The target is an acylphosphatase from a Pseudonocardiales bacterium.

Target sequence: MGEHARLSAWVDGRVQGVGYRYWIRSRARDLGLRGSATNLPDGRVVVVVQGPRDACQSLLEAMDGDDAPGWVGRLVHTWGELAPEPDGFRVG

Starting minibinder sequence: EAKFYPPEEVGITDKKTGKSLSARSPFSNPSSPEEVRSQALRAANNFKNLLAKAEEEGFSESDKEPIREAYEAYMEIVKKYQ

Modelled complex:
């Protein structure tokens, strides 16, 4: 259970064109999180998830973990207020 | 989305160097306009200091963008409650 949170992360590295967004979606679904992972024009991926705080934290750790496809060089994250978020996880 | 909520925390991790920086907002359930302004100003200062440290550590402008946005969001609150 636990309190709910909203996590945003900007992931820089070799993360586009390597299956990263879809891998993140799979992890988010396993954790019961809703949100999105979107390719940015500058080569980064932005991930937004919302749900139980501990689940969001687990996803944050997975984002730059050794099991993810590609390679993460830098990650910037924010914890913020809850916002309306559709069910499911979108890749864009 | 156009909707923006001031963040409670911003963190940066550089996996290559192992450097990690973060700051948190002290903004919490203020009960008066004066308290809103005071807490927002302290939050803005925390993120201003984080931005300066990130610049000192050589983080890129894109890495610093969420910190700058957090600073600006709290400063808008400060201005609103002058």
């Amino acid at each position: 259970m636990g309190e709910h949170a909203r996590l945003s992360a900007w992931v820089d590295g070799r993360v586009q064109g390597v299956g990263y967004r879809y891998w993140i979606r799979s992890r988010a679904r396993d954790l019961g999180l809703r949100g999105s992972a979107t390719n940015l024009p500058d080569g980064r991926v932005v991930v937004v998830v919302q749900g139980p705080r501990d689940a969001c934290q687990s996803l944050l750790e997975a984002m730059d973990g050794d099991d993810a496809p590609g390679w993460v060089g830098r990650l910037v994250h924010t914890w913020g207020e809850l916002a309306p978020e559709p069910d499911g996880f979108r890749v864009g | 989305e156009a909707k923006f909520y001031p963040p409670e925390e911003v963190g940066i991790t550089d996996k290559k160097t192992g450097k990690s920086l973060s700051a948190r907002s002290p903004f919490s359930n203020p009960s008066s306009p004066e308290e809103v302004r005071s807490q927002a100003l302290r939050a803005a200062n925390n993120f201003k200091n984080l931005l300066a440290k990130a610049e000192e550590e050589g983080f890129s402008e894109s890495d610093k963008e969420p910190i700058r946005e957090a600073y600006e969001a709290y400063m808008e609150i400060v201005k609103k409650y002058q």

All structures and outcomes here are computed predictions, plausible but untested by experiment.

## Trial 1: E9L

In the binder's first strand, E9 hydrogen-bonds to target H77, rests against target W79 and pairs with that residue's backbone. What happens when E9L makes it nonpolar?

Result: Predicted affinity is lower, so the starting design remains the running best. L9 keeps its contacts with W79 but no longer engages H77. That loss probably outweighs a salt bridge that appears between binder D14 and target R74.

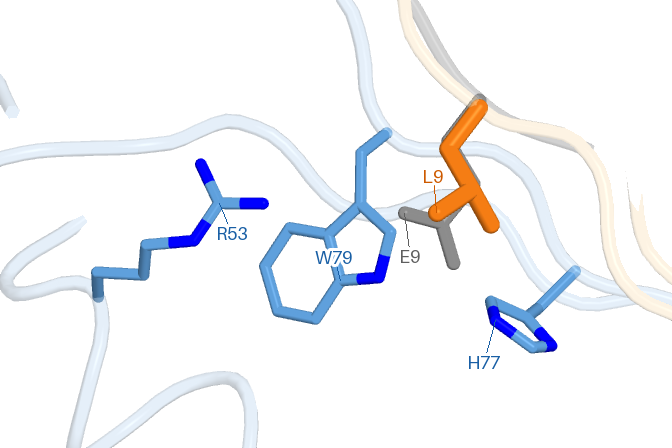
E9L beside target R53, H77 and W79, with the old side chain in gray, the new one in orange and target residues in blue. Throughout, dashed lines are the polar contacts of just the one model drawn; the description keeps to bonds found in a majority of the models.

## Trial 2: E9R+G11R+D63L

Binder E9 and G11 both hydrogen-bond to target H77, while D63, in the binder's second helix, forms a salt bridge with target R74. How does E9R+G11R+D63L fare?

Result: The variant is predicted to bind far worse and has no reliable placement on the target. Crowding at position 11 or the loss of the acid facing R74 could be responsible, but their effects cannot be separated here.

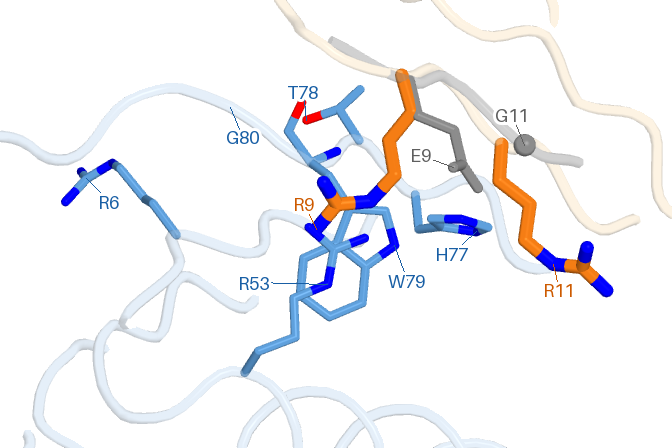
E9R and G11R superimposed on the earlier pose, near target R53, H77, T78 and W79.

## Trial 3: E8D+E9V+D14F

Along the binder's first strand, E8 makes a salt bridge with target R53, E9 touches target H77 and W79, and D14 leans on target R74. What comes of E8D+E9V+D14F, which shortens one acid and makes the others hydrophobic?

Result: Predicted affinity is much lower. The binder's position becomes too uncertain to read new contacts from, so no single mutation can be blamed.

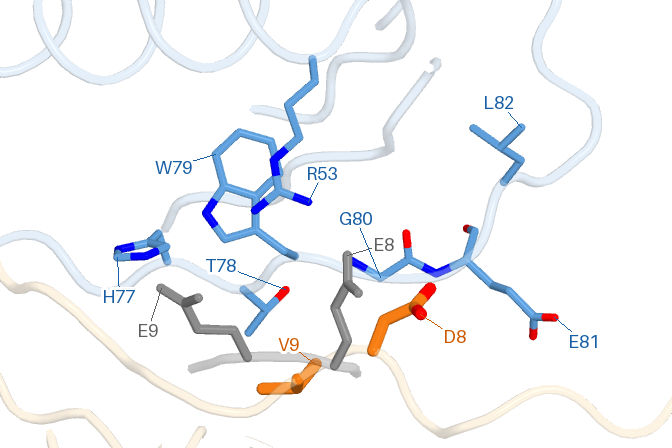
E8D and E9V overlaid on the earlier pose, with target R53, H77, W79 and E81.

## Trial 4: I12E

I12, also in the binder's first strand, sits against target V76. What does I12E do by putting a carboxylate there?

Result: This mutation is predicted to be very harmful, leaving no well-defined complex. A charged group gives up favorable contact with water when it lies against a hydrophobic side chain, and V76 probably offers nothing in return.

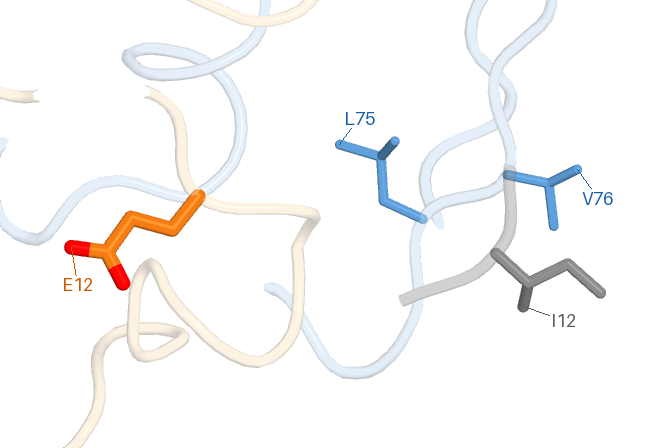
I12E placed in the earlier pose, next to target L75 and V76.

## Trial 5: G11P+F47L+D63L

Binder G11 pairs with the backbone of target H77, and binder D63 touches target R74 and V76. F47, in the binder's first helix, has no lasting contact with the target. What is the effect of G11P+F47L+D63L?

Result: The design is predicted to bind much worse, and where it would sit is unclear. Proline lacks the backbone NH used in strand pairing, which makes G11P a plausible cause, though the other mutations may contribute.

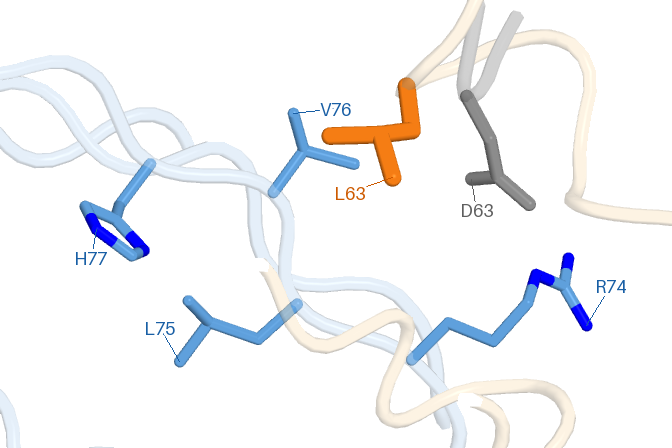
D63L mapped onto the earlier pose, alongside target R74, L75, V76 and H77.

## Trial 6: G11V

Binder G11 meets target H77 through a backbone hydrogen bond alone. How does G11V, which adds a small branched side chain, change things?

Result: Predicted affinity is far lower. V11 keeps the backbone bond and now presses against H77, while binder E9 loses its hydrogen bond to that histidine. Valine usually suits strands, but here it may intrude on space that glycine leaves for H77.

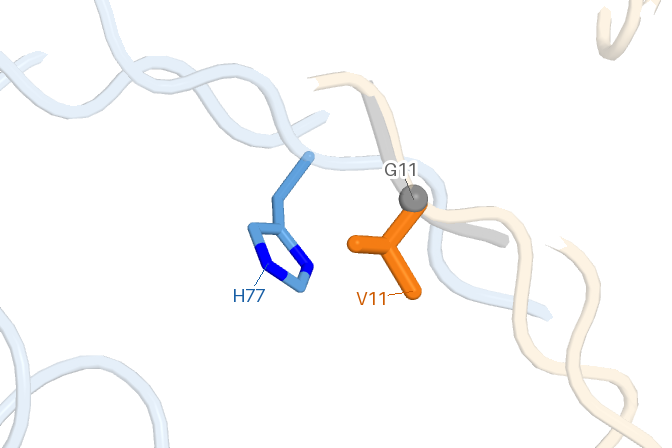
G11V and target H77.

## Trial 7: V10L+T13F+P66L

In the binder's first strand, V10 touches target T78 and T13 pairs with the backbone of target L75. P66, in its second helix, lies against target W10 and V76. What follows when V10L+T13F+P66L enlarges all three?

Result: The combination is predicted to be very harmful. L10 and F13 keep the old contacts, but L66 loses W10, and binder K15 loses both its salt bridge to target D64 and its contact with target V72. These losses probably outweigh the gains, which include binder P7 meeting T78 and binder D14 forming a salt bridge with target R74.

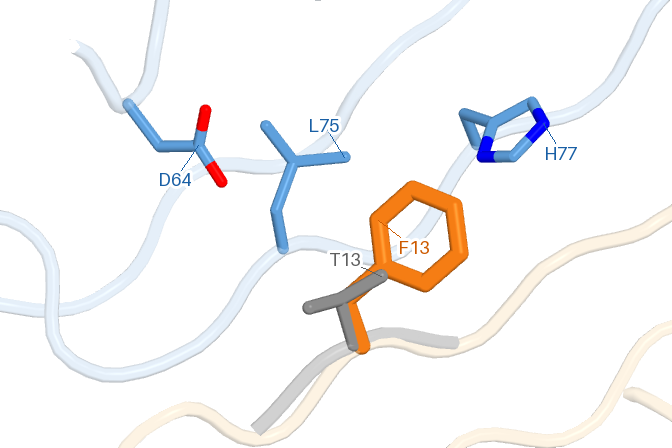
T13F with target D64, L75 and H77.

## Trial 8: K15L+D63N+E65K

K15, in a binder loop, forms a salt bridge with target D64. Binder D63 forms one with target R74 but lies near the like-charged target D12, and binder E65 makes no consistent contact. Where does K15L+D63N+E65K leave the design?

Result: It is predicted to bind worse. L15 preserves the loop's packing and backbone bond, N63 hydrogen-bonds to target D12, and K65 finds no stable partner. Losing the original salt bridges is a likely cost, even though binder D14 now pairs with R74.

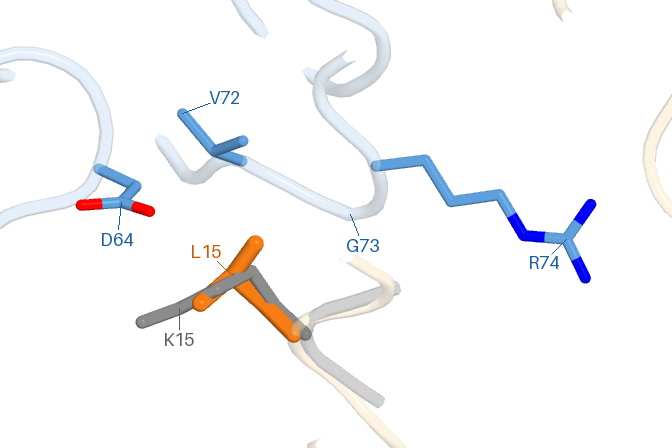
K15L among target D64, V72, G73 and R74.

## Trial 9: I12K

Binder I12 makes a hydrophobic contact with target V76. What if I12K introduces a positive charge on a long, flexible side chain?

Result: Predicted affinity is much lower, and no convincing bound arrangement emerges. Since both charges fare badly, the position probably needs a nonpolar side chain.

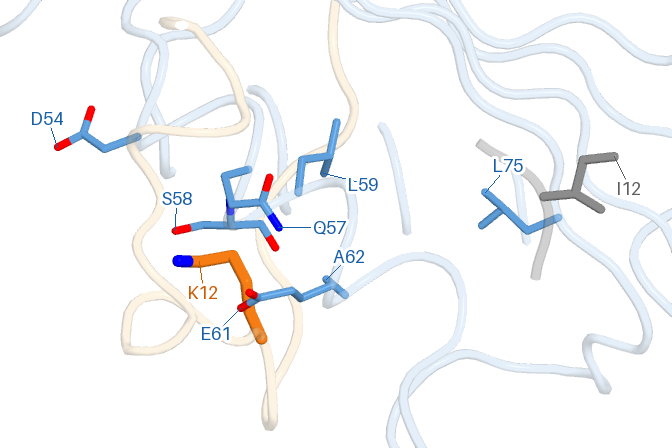
I12K superimposed on the earlier pose, near target Q57, S58, E61 and L75.

## Trial 10: S62H

S62, in the binder's second helix, hydrogen-bonds through its backbone to target R44. Does the larger side chain of S62H make a difference?

Result: Predicted affinity is about the same, and the mutation is not kept. H62 retains the backbone bond, rests against target D42 and R44, and hydrogen-bonds to D42. Such polar contacts may do little more than replace those made with water.

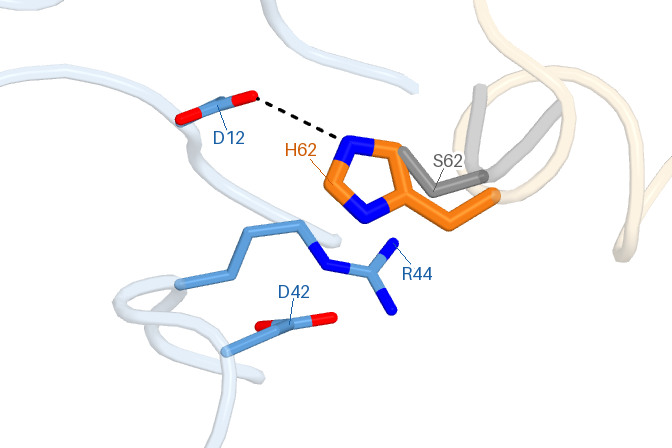
S62H beside target D12, D42 and R44.

## Trial 11: Y5M

Y5 lies in a loop near the binder's N-terminus and touches target E81. What happens when Y5M swaps its ring for a flexible chain?

Result: The swap is predicted to be harmless but brings no gain, so Y5 stays. M5 also touches E81, which suggests that this contact does not need an aromatic ring.

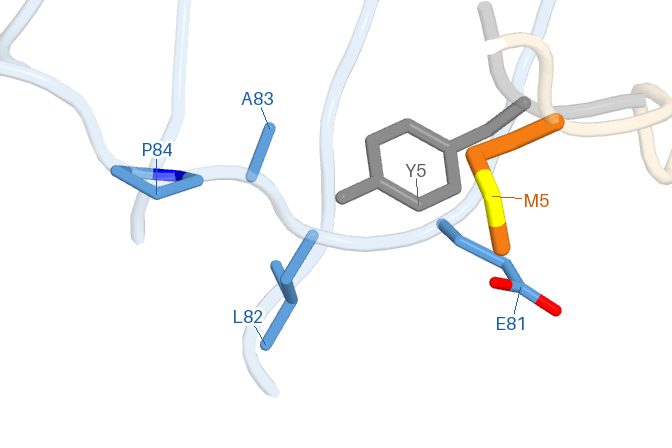
Y5M with target E81, L82, A83 and P84.

## Trial 12: K15E

Binder K15 lies against target D64, V72 and G73, with a salt bridge to D64 and a backbone bond to G73. How does the charge reversal K15E play out?

Result: The binder is predicted to bind far worse and cannot be placed with any certainty. Glutamate would face the acidic D64, probably turning attraction into repulsion.

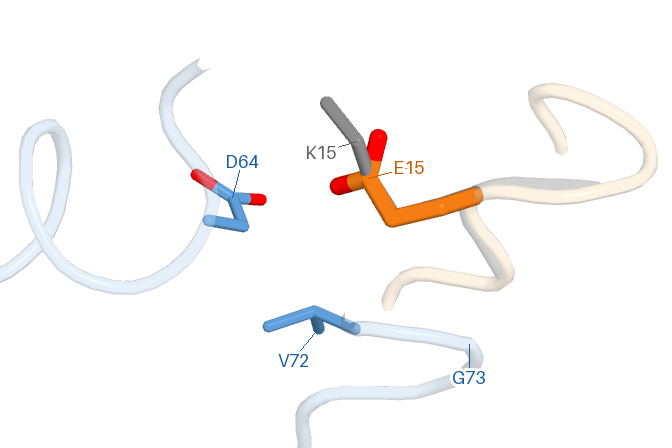
K15E near target D64, V72 and G73.

## Trial 13: E9M

Binder E9 hydrogen-bonds to target H77 and lies along target W79. What does a long, unbranched, nonpolar side chain do here, as in E9M?

Result: Predicted affinity is essentially unchanged, and the starting design is still the running best. M9 keeps the W79 contacts and trades the hydrogen bond for packing against H77. Leucine made no such contact, which may explain why methionine is better tolerated.

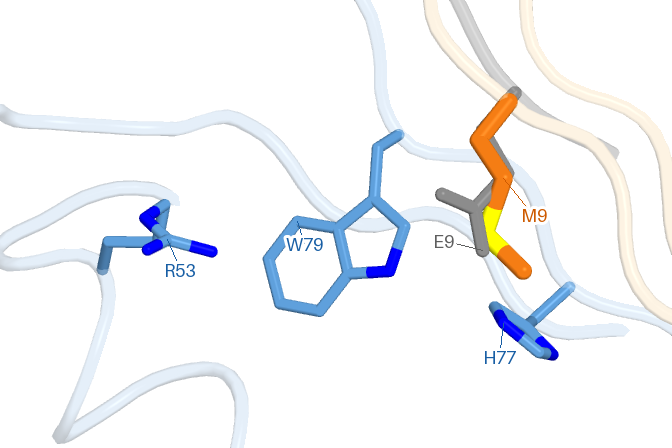
E9M alongside target R53, H77 and W79.

## Trial 14: Y5R+E8K+P66I

Binder Y5 touches target E81, binder E8 forms a salt bridge with target R53, and binder P66 rests on target W10 and V76. What does Y5R+E8K+P66I bring?

Result: Predicted affinity is higher, and this variant becomes the running best. K8 keeps its backbone bond to target W79 and exchanges R53 for a salt bridge with E81, also touching target G80. I66 retains W10 and V76, while R5 only grazes target E81 and L82. Elsewhere, binder P7 meets target T78, and binder E9 loses its hydrogen bond to target H77. The new charge pair or a better hydrophobic fit at position 66 could explain the gain, but neither is tested alone.

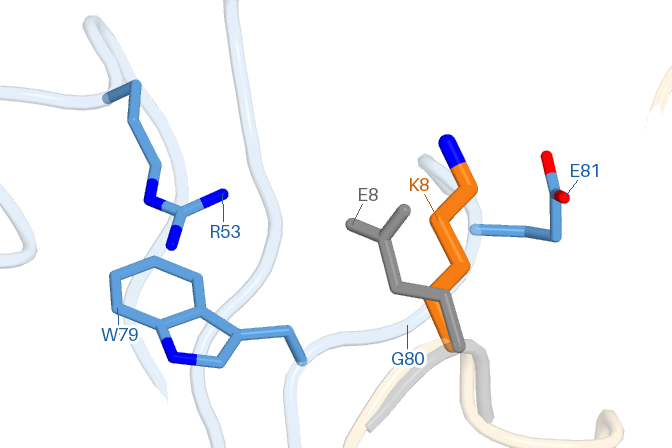
E8K with target R53, W79, G80 and E81.

## Trial 15: V10N+G11N+G58Q

In the running best, V10 touches target T78, G11 pairs with target H77, and the loop residue G58 just brushes target R74. How do the amide side chains of V10N+G11N+G58Q fare?

Result: Together they are predicted to be very harmful, with no dependable structure for the complex. This fits the idea that position 11 has little room, although making position 10 polar may also matter.

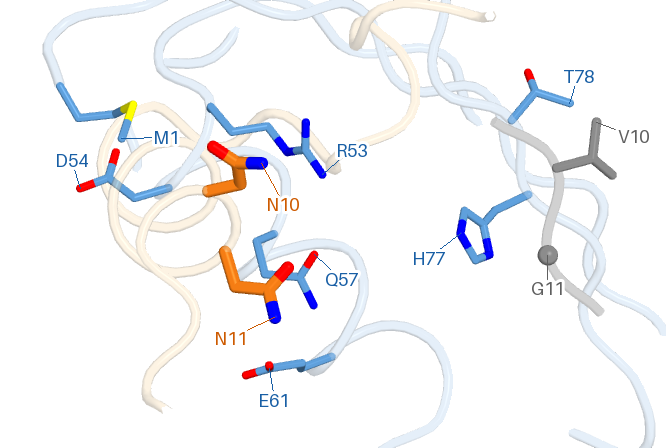
V10N and G11N overlaid on the earlier pose, near target R53, Q57, H77 and T78.

## Trial 16: P7I+K15H+F59D

In the binder's loops, P7 touches target T78, K15 has its salt bridge to target D64, and F59 skims target R74. What is the effect of P7I+K15H+F59D?

Result: Predicted affinity is far lower than for the running best, and the binding mode is unresolved. Histidine is shorter than lysine and mostly neutral, so a lost pairing with D64 is one possible cause.

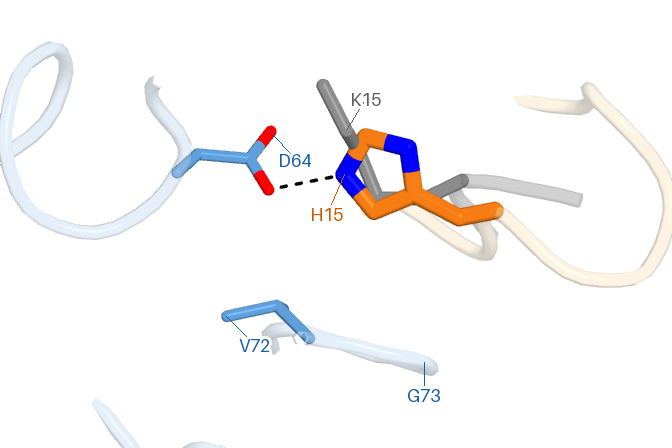
K15H beside target D64, V72 and G73.

## Trial 17: I66Y

Binder I66 sits against target W10 and V76. What happens when I66Y puts an aromatic ring on this patch?

Result: The variant is predicted to bind worse, so I66 stays. Y66 keeps both partners and hydrogen-bonds to target R44, and binder E9 regains its bond to target H77. However, binder D63 loses contact with V76, suggesting that the bulkier ring disturbs how the helix sits.

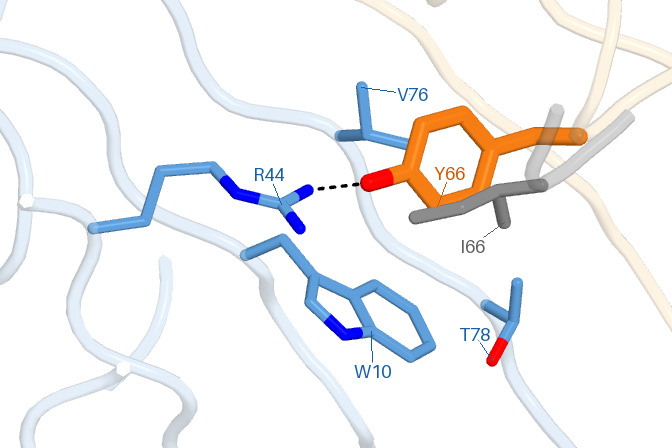
I66Y among target W10, R44, V76 and T78.

## Trial 18: V10Q+K15T+S60D

Binder V10 contacts target T78, binder K15 reaches target D64, and S60, in a binder loop, lightly touches target R74. How does V10Q+K15T+S60D compare with the running best?

Result: It is predicted to bind much worse, and its placement is too doubtful to interpret. Threonine cannot form the salt bridge to D64, a likely cost, though the other mutations may share the blame.

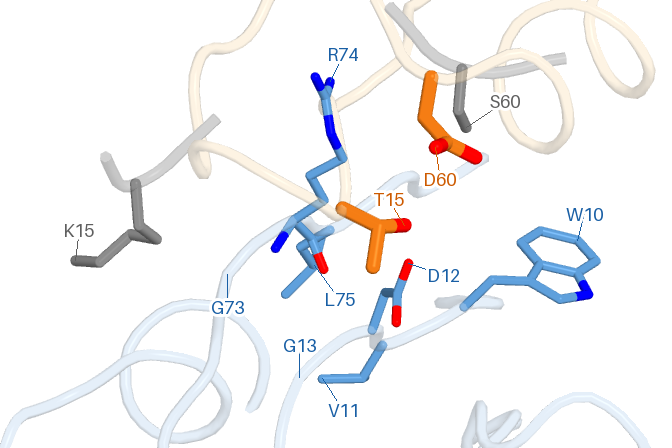
K15T and S60D mapped onto the earlier pose, with target D12, G73, R74 and L75.

## Trial 19: I12L

Binder I12 rests against target V76. Does I12L, which keeps the size and hydrophobicity but moves the branch point, change anything?

Result: The mutation is predicted to be helpful and joins the running best. L12 still touches V76, so the contacts alone do not explain the gain. Leucine's shape may simply fit more comfortably.

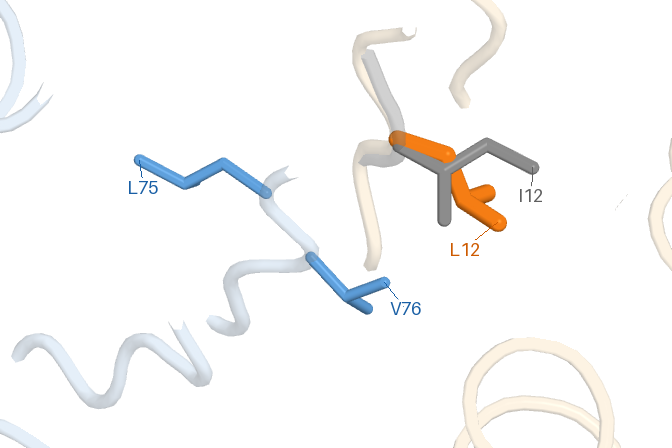
I12L next to target L75 and V76.

## What the predictions favor

The overall best design carries Y5R+E8K+I12L+P66I and is predicted to bind far better than the start.

Final sequence: EAKFRPPKEVGLTDKKTGKSLSARSPFSNPSSPEEVRSQALRAANNFKNLLAKAEEEGFSESDKEIIREAYEAYMEIVKKYQ

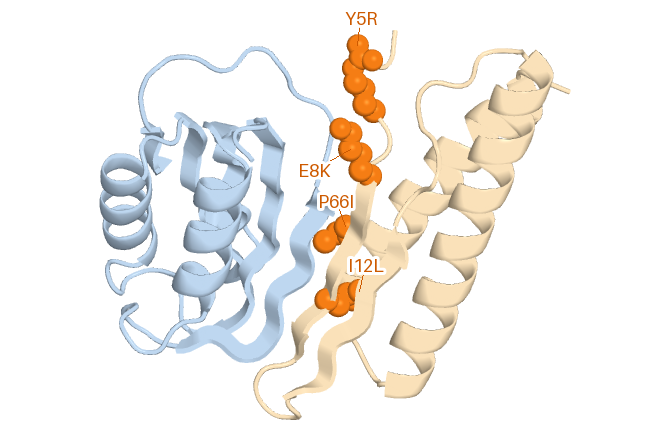
The final complex, with the target in pale blue, the binder in pale orange and the side chains that differ from the start as orange spheres.

The predictions favor a binder whose residues 8 to 15 pair, backbone to backbone, with the target from W79 to G73. Binder position 11 does best as glycine. Position 12 needs a hydrophobic side chain against target V76, with leucine preferred to isoleucine, and position 15 favors a lysine that reaches target D64.

Binder position 9 accepts glutamate or methionine more readily than leucine, and positions 5 and 62 tolerate the changes tried. Lysine at position 8, near target E81, and valine at position 10, against target T78, look suitable, but both positions were changed only in combinations, and the K8 salt bridge does not persist in the final model. In the binder's second helix, D63 pairs with target R74, and position 66 favors a medium-sized hydrophobic residue that touches both target W10 and V76.

The predictions argue against adding a side chain at binder position 11, a charge at 12, an acid at 15 or a bulky tyrosine at 66. They favor preserving the strand pairing and a close hydrophobic fit over simply adding hydrogen bonds.